Designing an antibody against a MoaD/ThiS family protein

The target is a MoaD/ThiS family protein from Desulfobacula sp., and the site is a short helix with neighboring loops and strands, where acidic side chains lie among greasy ones. A binder must cover the greasy parts while compensating any charge it takes out of water. All structures and binding effects here are computed, not measured.

Target sequence: MSVNVRLFGTLSRTFEDYHHSCGLDIAIASRGDIHDLLVHLDLIGESIGMVFMDDKQVNNTTKLNDNARIKIFQPIFGG

Starting antibody Fv: VH: QVQLVQSGGGVVQPGRSLKLSCLASGYSITSYSMNWVKQRPGRGLEWIGRILPHKGSTHYNQDFKDRFTISRDKSKNTLYLQMNSLRPEDTAVYYCARLDLIKLDDWGQGTLVTVSS VL: DIQMTQSPSTLSASVGDRVTITCKASENIDFPVSWYQQKPGKAPKLLIYGADILETGVPSRFSGSGSGTDFTLTISSLQPDDFATYYCGQLYGYEITFGQGTKVEVK

Co-folded model of the target and the binder:
């Protein structure tokens, strides 16, 4: 199993090999969730806004789907 | 085929340093969280720390943070454990292990470190 | 800090016995628990992950269950190859915590 992750805002700046056109392909073996993915990417201590999986907003306990497309955004403050 | 082959152990005197190696084959070590685990003779497993994929940031068990350093070399596909100021209680078998999100699914064969005079 | 407490510490059993090992987390964080088997002189071997998912190649006599703070490894009919030490492990945040181990030995 695998998922593709795209990072928005400044989240990608700490990732050496990140290219937005292809994102990050991450191998998953089983019933991991969004929280496990955030740990894998070292994003638990970061300011994370919204997370989307296949165009639906999800939370940290949402289980990962095979071949899912995941987008991770920074929080939006004010207007 | 995924495989972890360890090296670098031996007998050292207290106060000295030692660097352990863990060579991965079948995958890139920058794509998975790589971990070190300590097991003292006749004792249980104790997690030392990990290096995370992509960013290469490290996280440690508080008991080891000051003396042990985890690093990697992407070009050699090799994980390292630098152990400094060694003490007799550091005598143990040290394992490297791959974390696949929620499971340690591949372990090296272990490396014995003996700290004695 | 999460602590994982296994019971019993040592278990004497005979071939054919049903063996049950428990692992209790100090907090209910609903994170995955894995179970490992270790024989003397060898690396730990993953048996079960996600509390109840059998790793490929592991015999079906092994099973896992539990949620919250209480997790169980069961061997339905103990075989000679199953005399070993068993560990539970839990990933919480960036850290991994192991139970202290349960030695299953010949009665």
């Amino acid at each position: 199993m695998s998922v593709n992750v795209r990072l928005f805002g400044t989240l990608s700046r700490t990732f050496e090999d990140y290219h937005h056109s292809c994102g990050l392909d991450i191998a998953i073996a089983s019933r991991g969730d969004i929280h496990d993915l955030l740990v894998h990417l070292d994003l638990i201590g970061e300011s994370i806004g919204m997370v989307f999986m296949d165009d639906k907003q999800v939370n940290n306990t949402t289980k990962l789907n095979d071949n899912a497309r995941i987008k991770i955004f920074q929080p939006i403050f004010g207007g | 085929q995924v495989q972890l082959v360890q090296s670098g152990g031996g007998v050292v005197q207290p106060g000295r340093s030692l660097k352990l190696s863990c060579l991965a084959s079948g995958y890139s070590i920058t794509s998975y969280s790589m971990n070190w685990v300590k097991q003292r003779p006749g004792r249980g497993l104790e997690w030392i720390g990990r290096i995370l994929p992509h960013k290469g940031s490290t996280h440690y068990n508080q008991d080891f943070k000051d003396r042990f350093t985890i690093s990697r070399d992407k070009s050699k596909n090799t994980l390292y454990l630098q152990m400094n100021s060694l003490r007799p209680e550091d005598t143990a078998v040290y394992y490297c292990a791959r974390l696949d999100l929620i499971k340690l699914d591949d372990w090296g064969q272990g490396t014995l470190v003996t700290v004695s005079s | 800090d999460i602590q994982m407490t296994q019971s019993p510490s040592t278990l004497s059993a005979s071939v054919g016995d049903r063996v049950t090992i428990t692992c209790k987390a100090s907090e209910n964080i609903d994170f995955p628990v894995s179970w490992y088997q270790q024989k003397p002189g060898k690396a730990p071997k993953l048996l079960i992950y996600g509390a109840d998912i059998l790793e490929t190649g592991v015999p079906s006599r092994f099973s896992g269950s539990g949620s919250g703070t209480d997790f169980t490894l069961t061997i339905s009919s103990l075989q000679p190859d199953d005399f070993a030490t068993y560990y539970c492990g839990q990933l919480y945040g960036y850290e991994i915590t192991f139970g202290q181990g349960t030695k299953v030995e010949v009665k």

Numbering runs sequentially along each chain rather than by an antibody scheme. Binder residues are marked VH or VL, and unmarked residues are the target's. Each step mutates the best design so far and is compared with it.

Step 1 combines VH Tyr32Val, VH His59Pro, VH Ile102Phe and VL Ile53Val. In that order, the old residues graze Ala27, hydrogen-bond to Asp42, rest on Asp36 and lie against Arg31. Going by the prediction, would you regret ordering this variant?

Result: Probably; predicted binding gets worse, and the starting design stays. No reliable pose emerges. Proline cannot donate the histidine's hydrogen bond, which is one possible cause among several.

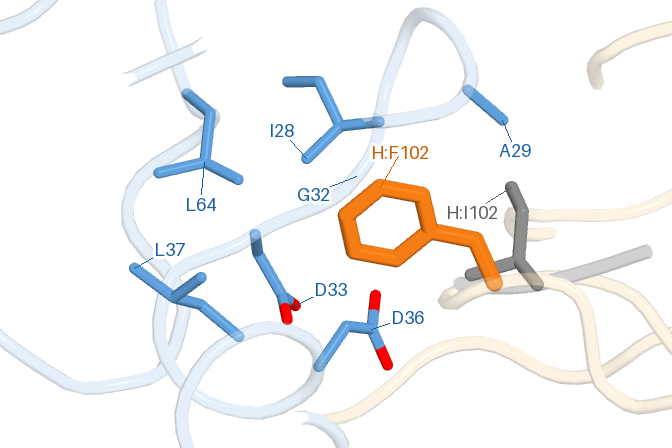
VH Ile102Phe near Ile28, Asp36 and Leu37, with the old side chain gray, the new one orange and target residues blue. The close-ups each come from a single predicted structure, whose polar contacts are dashed; the discussion ignores those that don't recur across predictions.

Step 2 makes VH Ser57Asn, VH Ile102Val, VL Pro32Ile and VL Tyr49Leu. The serine hydrogen-bonds to Asp42, the isoleucine touches Asp36, the proline has no lasting contact and the tyrosine brushes Ser30. What is the predicted binding outcome?

Result: A large reduction, so the set is dropped. The complex is too uncertain to read, but the longer asparagine may fit poorly where serine meets Asp42.

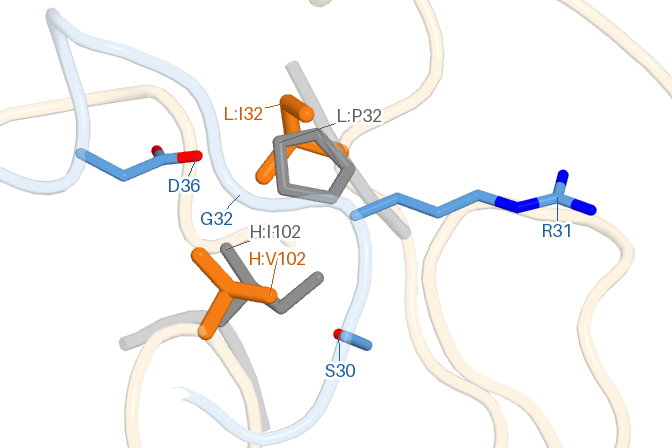
VH Ile102Val and VL Pro32Ile, overlaid on the earlier pose, near Ser30, Arg31 and Asp36.

Step 3 pairs VH Pro53Ile with VH Lys55Arg in CDR-H2. The proline sits against His40, while the lysine touches Thr14, Phe15 and Asp42, hydrogen-bonding to Thr14 and the Asp42 backbone. Would this variant lose grip in the model?

Result: Yes, its predicted grip loosens, and neither mutation is kept. Its placement is uncertain. Removing the rigid proline may alter the loop's shape.

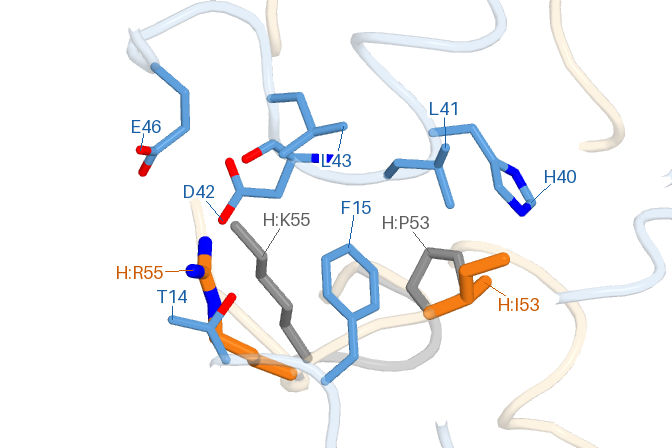
VH Pro53Ile and VH Lys55Arg, overlaid on the earlier pose, near Phe15, His40 and Asp42.

Step 4 pairs VH Lys55Arg, replacing the same lysine beside Thr14, Phe15 and Asp42, with VL Gly93Ser, where glycine skims His35 and Val39. True or false: predicted binding changes very little.

Result: True, and the starting design remains. Arginine keeps the lysine's contacts and adds salt bridges to Asp42 and Glu46. The serine also grazes Ile44, while VH Asp100 loses contact with Ala29. Exposed salt bridges often gain little over hydration. Arginine's tolerance here points to VH Pro53Ile as the likelier problem in step 3.

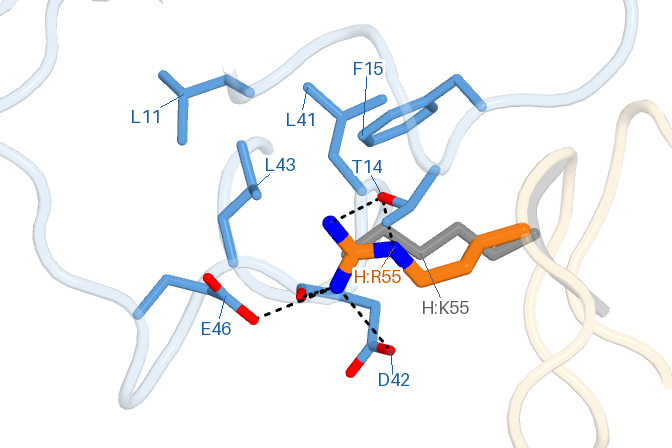
VH Lys55Arg near Thr14, Phe15, Asp42 and Glu46.

Step 5 makes VH Ser57Asn and VH Leu101His. The serine bonds to Asp42, and the leucine lies against Ile28, Asp36 and His40. Assume both are introduced: is binding predicted to drop?

Result: Yes, it is predicted to drop sharply, and both are discarded. No dependable pose is found. Polar histidine may suit Ile28 poorly, but VH Ser57Asn also appears in step 2 and could account for the loss.

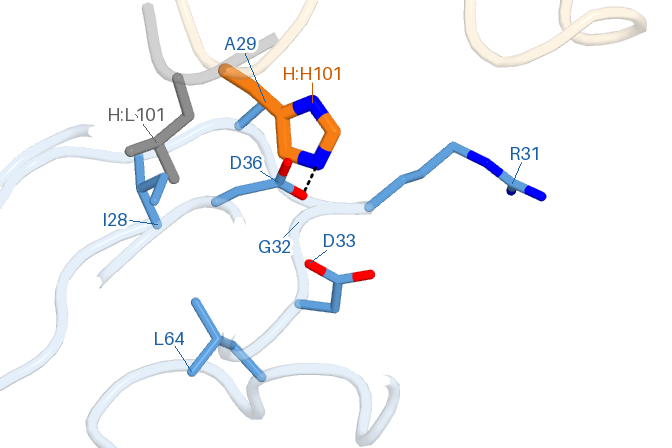
VH Leu101His near Ile28, Asp36 and Leu64.

Step 6 makes VH Lys55Gln and VL Gly93Tyr. The lysine spans Thr14, Phe15 and Asp42, and the glycine lightly touches His35 and Val39. Does the pair improve predicted binding?

Result: No, it is predicted to bind worse and is set aside. The model cannot place it with confidence. Glutamine removes a positive charge near acidic residues, and tyrosine may crowd the glycine's space.

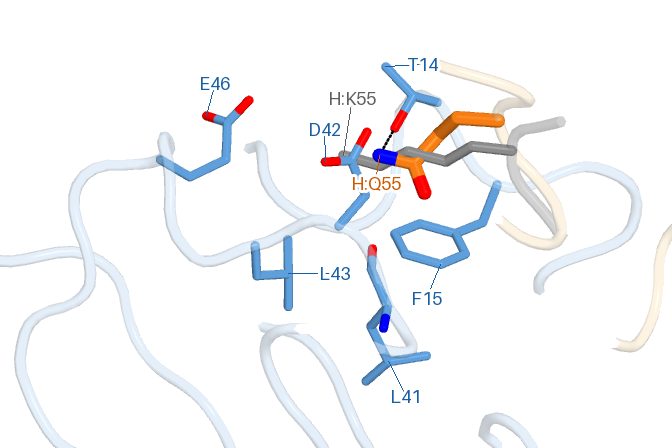
VH Lys55Gln near Thr14, Asp42 and Glu46.

Step 7 makes VH Leu52Thr and VH Leu101Phe. The first leucine rests on Asp42, the second on Ile28, Asp36 and His40. Would the prediction make you regret this order?

Result: No, predicted binding improves, and this becomes the best design so far. Threonine adds a hydrogen bond to Asp42. Phenylalanine keeps the leucine's contacts and reaches Gly32, Leu37 and Leu64, plausibly filling a hydrophobic hollow more fully. Elsewhere, VH Lys74 forms a salt bridge with Glu16, and VL Tyr94 bonds to the Leu43 backbone. The credit cannot be divided between the two mutations.

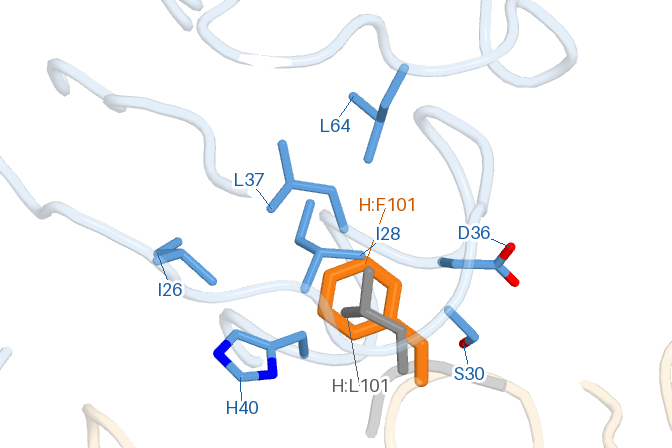
VH Leu101Phe near Ile28, Leu37, His40 and Leu64.

Step 8 makes VH His54Tyr alone. The histidine now nestles against Phe15, Leu24 and Leu41, hydrogen-bonds to His40, and makes a backbone-to-backbone bond with Glu16. What happens to predicted binding?

Result: A reduction, so histidine stays. The variant has no trustworthy pose. Tyrosine is probably too large here, or unable to reproduce the bond to His40.

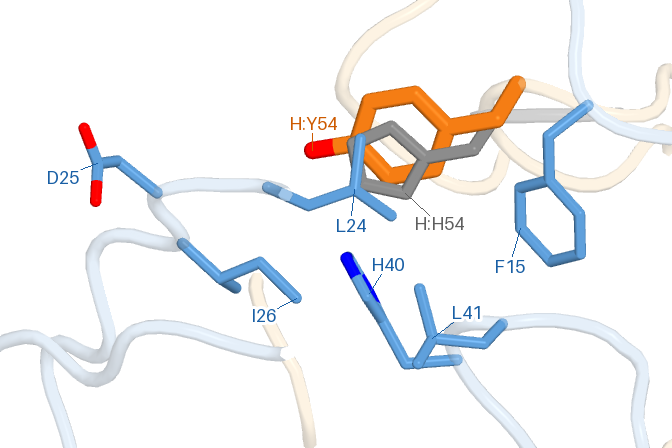
VH His54Tyr near Phe15, Leu24, His40 and Leu41.

Step 9 makes VH Thr52Tyr and VH Lys55Val. The threonine touches and bonds to Asp42. The lysine lies along Thr14, Phe15 and Asp42, bonds to the Asp42 backbone and now pairs with Glu46. Would the modelled grip loosen?

Result: Yes, the predicted grip loosens greatly, and the pair is rejected. Contacts cannot be assigned, but valine lacks lysine's reach and charge, and tyrosine may crowd Asp42.

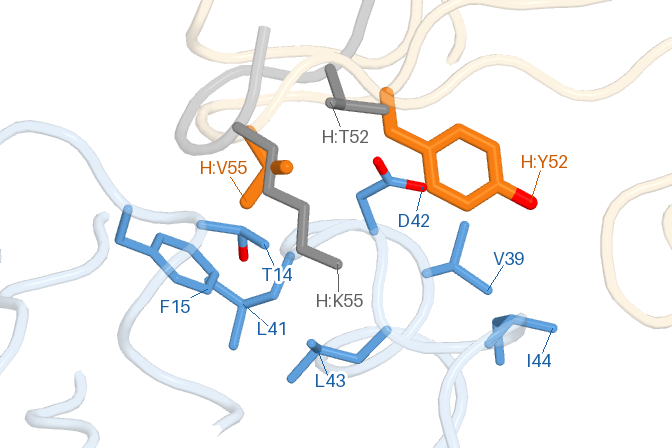
VH Thr52Tyr and VH Lys55Val near Thr14, Phe15 and Asp42.

Step 10 combines VH Thr52Tyr, again replacing a partner of Asp42, with VL Tyr94Phe. The VL tyrosine touches Val39, Asp42 and Ile44, and hydrogen-bonds to the Asp42 side chain and the backbone of Asp42, Leu43 and Ile44. True or false: predicted binding hardly changes.

Result: False; predicted binding deteriorates badly, and neither is retained. No convincing complex forms. Phenylalanine lacks the hydrogen-bonding hydroxyl, although VH Thr52Tyr, shared with step 9, may be enough to explain the loss.

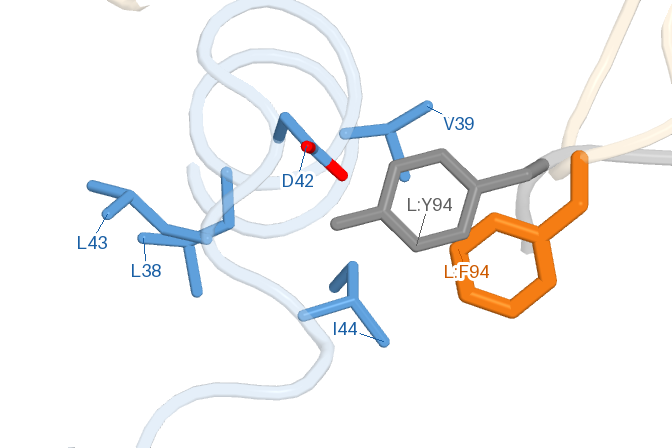
VL Tyr94Phe near Val39, Asp42, Leu43 and Ile44.

Step 11 makes VH Ser57Leu and VH His59Asp. Both old residues hydrogen-bond to Asp42, and the histidine also rests against it. With both replaced, is binding predicted to fall?

Result: Yes, it is predicted to fall steeply, so both old residues stay. The pose is unresolved. Leucine cannot hydrogen-bond through its side chain, and aspartate would likely repel Asp42.

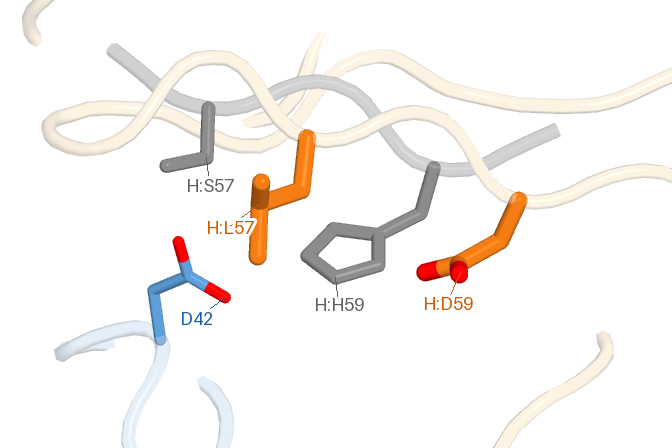
VH Ser57Leu and VH His59Asp beside Asp42.

Step 12 combines VH Pro53Ala, VH Ser57Asn, VH Lys103Arg and VL Tyr94Val. The proline touches His40, the serine bonds to Asp42, the lysine has no consistent contact, and the tyrosine engages Val39 and Asp42 through Ile44. Is this variant predicted to bind better?

Result: No, it is predicted to bind far worse and is dropped. No clear pose emerges. Two partners of Asp42 change together with the loop's proline, so no single cause can be isolated.

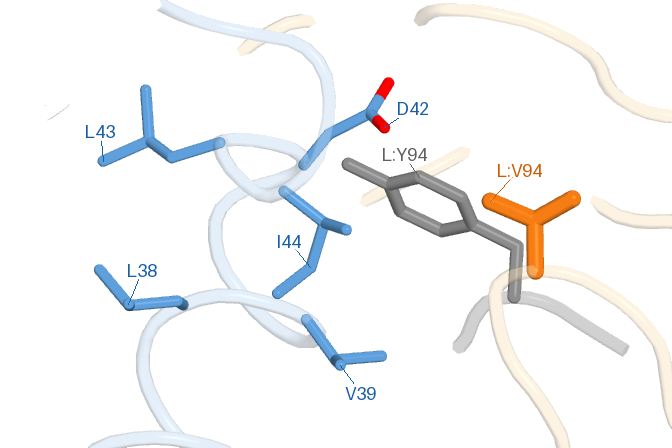
VL Tyr94Val near Val39, Asp42 and Ile44.

Step 13 makes VL Leu91His alone, at a CDR-L3 position with no stable target contact. Is this an order to regret, according to the model?

Result: No, predicted binding improves, and the mutation is carried forward. Histidine makes no stable contact either, but VL Ile53 gains contact with Ser30, and VL Tyr92 with His35. The effect is probably indirect, through the positioning of nearby loops.

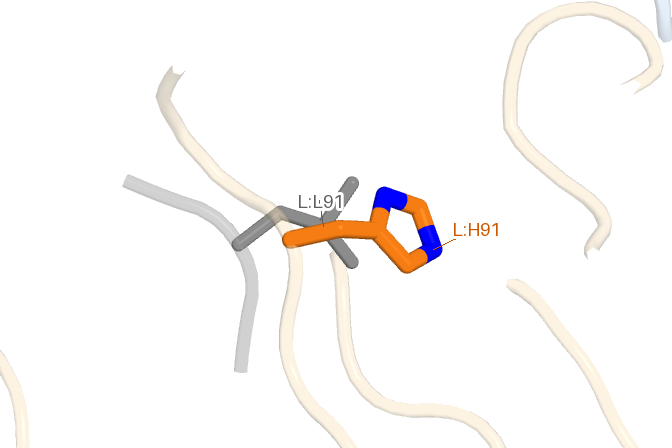
VL Leu91His, with no target residue close enough to draw.

Step 14 combines VH Ser31Leu, VH Thr52Leu, VL Asp30Tyr and VL Pro32Asn. The serine grazes His40, the threonine bonds to Asp42, and neither VL residue holds a contact. What outcome is predicted for binding?

Result: An improvement, and all four are kept. VL Tyr30 reaches Thr61, VL Asn32 brushes Asp36, and VH Leu31 still only grazes His40. The restored VH Leu52 touches Asp42 without a hydrogen bond, so that bond appears dispensable. Added VL contact may help, though no mutation is tested alone.

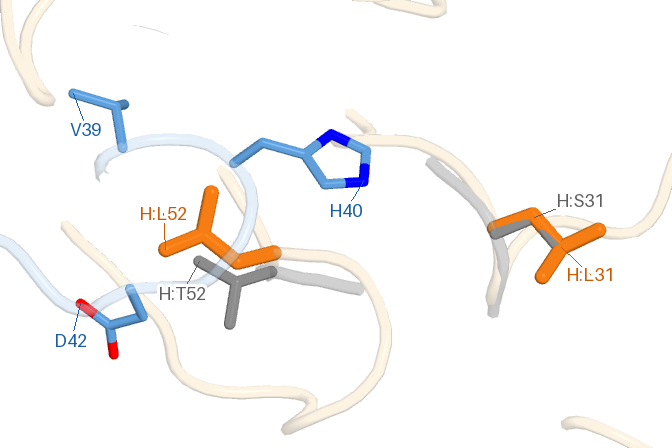
VH Ser31Leu and VH Thr52Leu near Val39, His40 and Asp42.

Step 15 makes VH Leu31Phe and VH Asp100Asn. The old residues just reach His40 and Ala29, respectively. Would this variant lose grip in the prediction?

Result: No, its predicted grip tightens, and both are kept. Phenylalanine only skims His40 and asparagine has no persistent contact, so the contacts do not explain the gain. Removing a negative charge near an acidic surface might contribute.

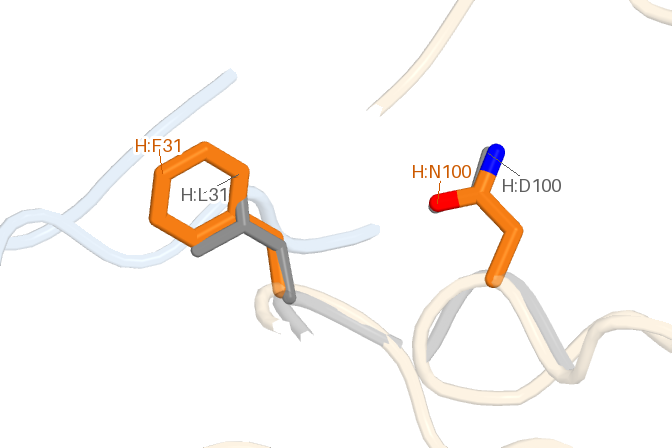
VH Leu31Phe and VH Asp100Asn, with no target residue close enough to draw.

The step 15 design is the overall best, with a confidently modelled interface and predicted binding far better than the start's. It carries VH Ser31Phe, VH Asp100Asn, VH Leu101Phe, VL Asp30Tyr, VL Pro32Asn and VL Leu91His.

Final sequence: VH: QVQLVQSGGGVVQPGRSLKLSCLASGYSITFYSMNWVKQRPGRGLEWIGRILPHKGSTHYNQDFKDRFTISRDKSKNTLYLQMNSLRPEDTAVYYCARLNFIKLDDWGQGTLVTVSS VL: DIQMTQSPSTLSASVGDRVTITCKASENIYFNVSWYQQKPGKAPKLLIYGADILETGVPSRFSGSGSGTDFTLTISSLQPDDFATYYCGQHYGYEITFGQGTKVEVK

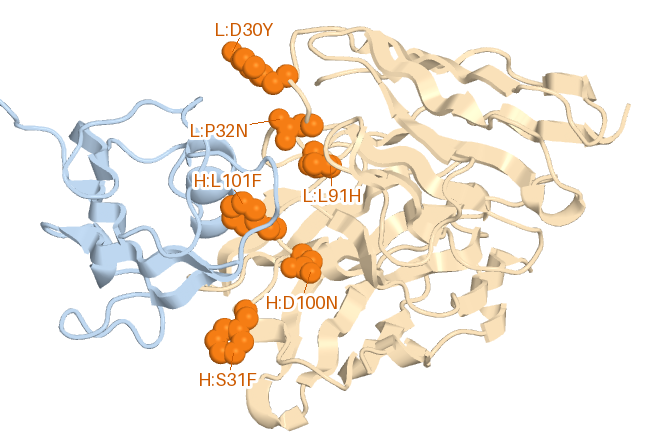
The whole final complex, with the target pale blue, the binder pale orange and side chains that differ from the start as orange spheres.

The predictions favor surrounding Asp42 with hydrogen-bond donors: VH Ser57, VH His59 and VL Tyr94. Beside them, they favor leucine or threonine at VH 52, proline at VH 53, histidine at VH 54, and a long positive side chain at VH 55. The best design also sets VH Phe101 against Ile26, Ile28, Leu37 and Leu64, and has histidine at VL 91 as apparently indirect support. At the edges, VH Arg72 and VH Lys74 pair with Glu16, and VL Asp52 pairs with Arg31.

The predictions argue against tyrosine at VH 52 or VH 54, a neutral residue at VH 55, replacing VH Pro53, VH Ser57 or VL Tyr94, and proline or aspartate at VH 59. Only the VH 54 warning rests on a single mutation; the others are inferred from combinations.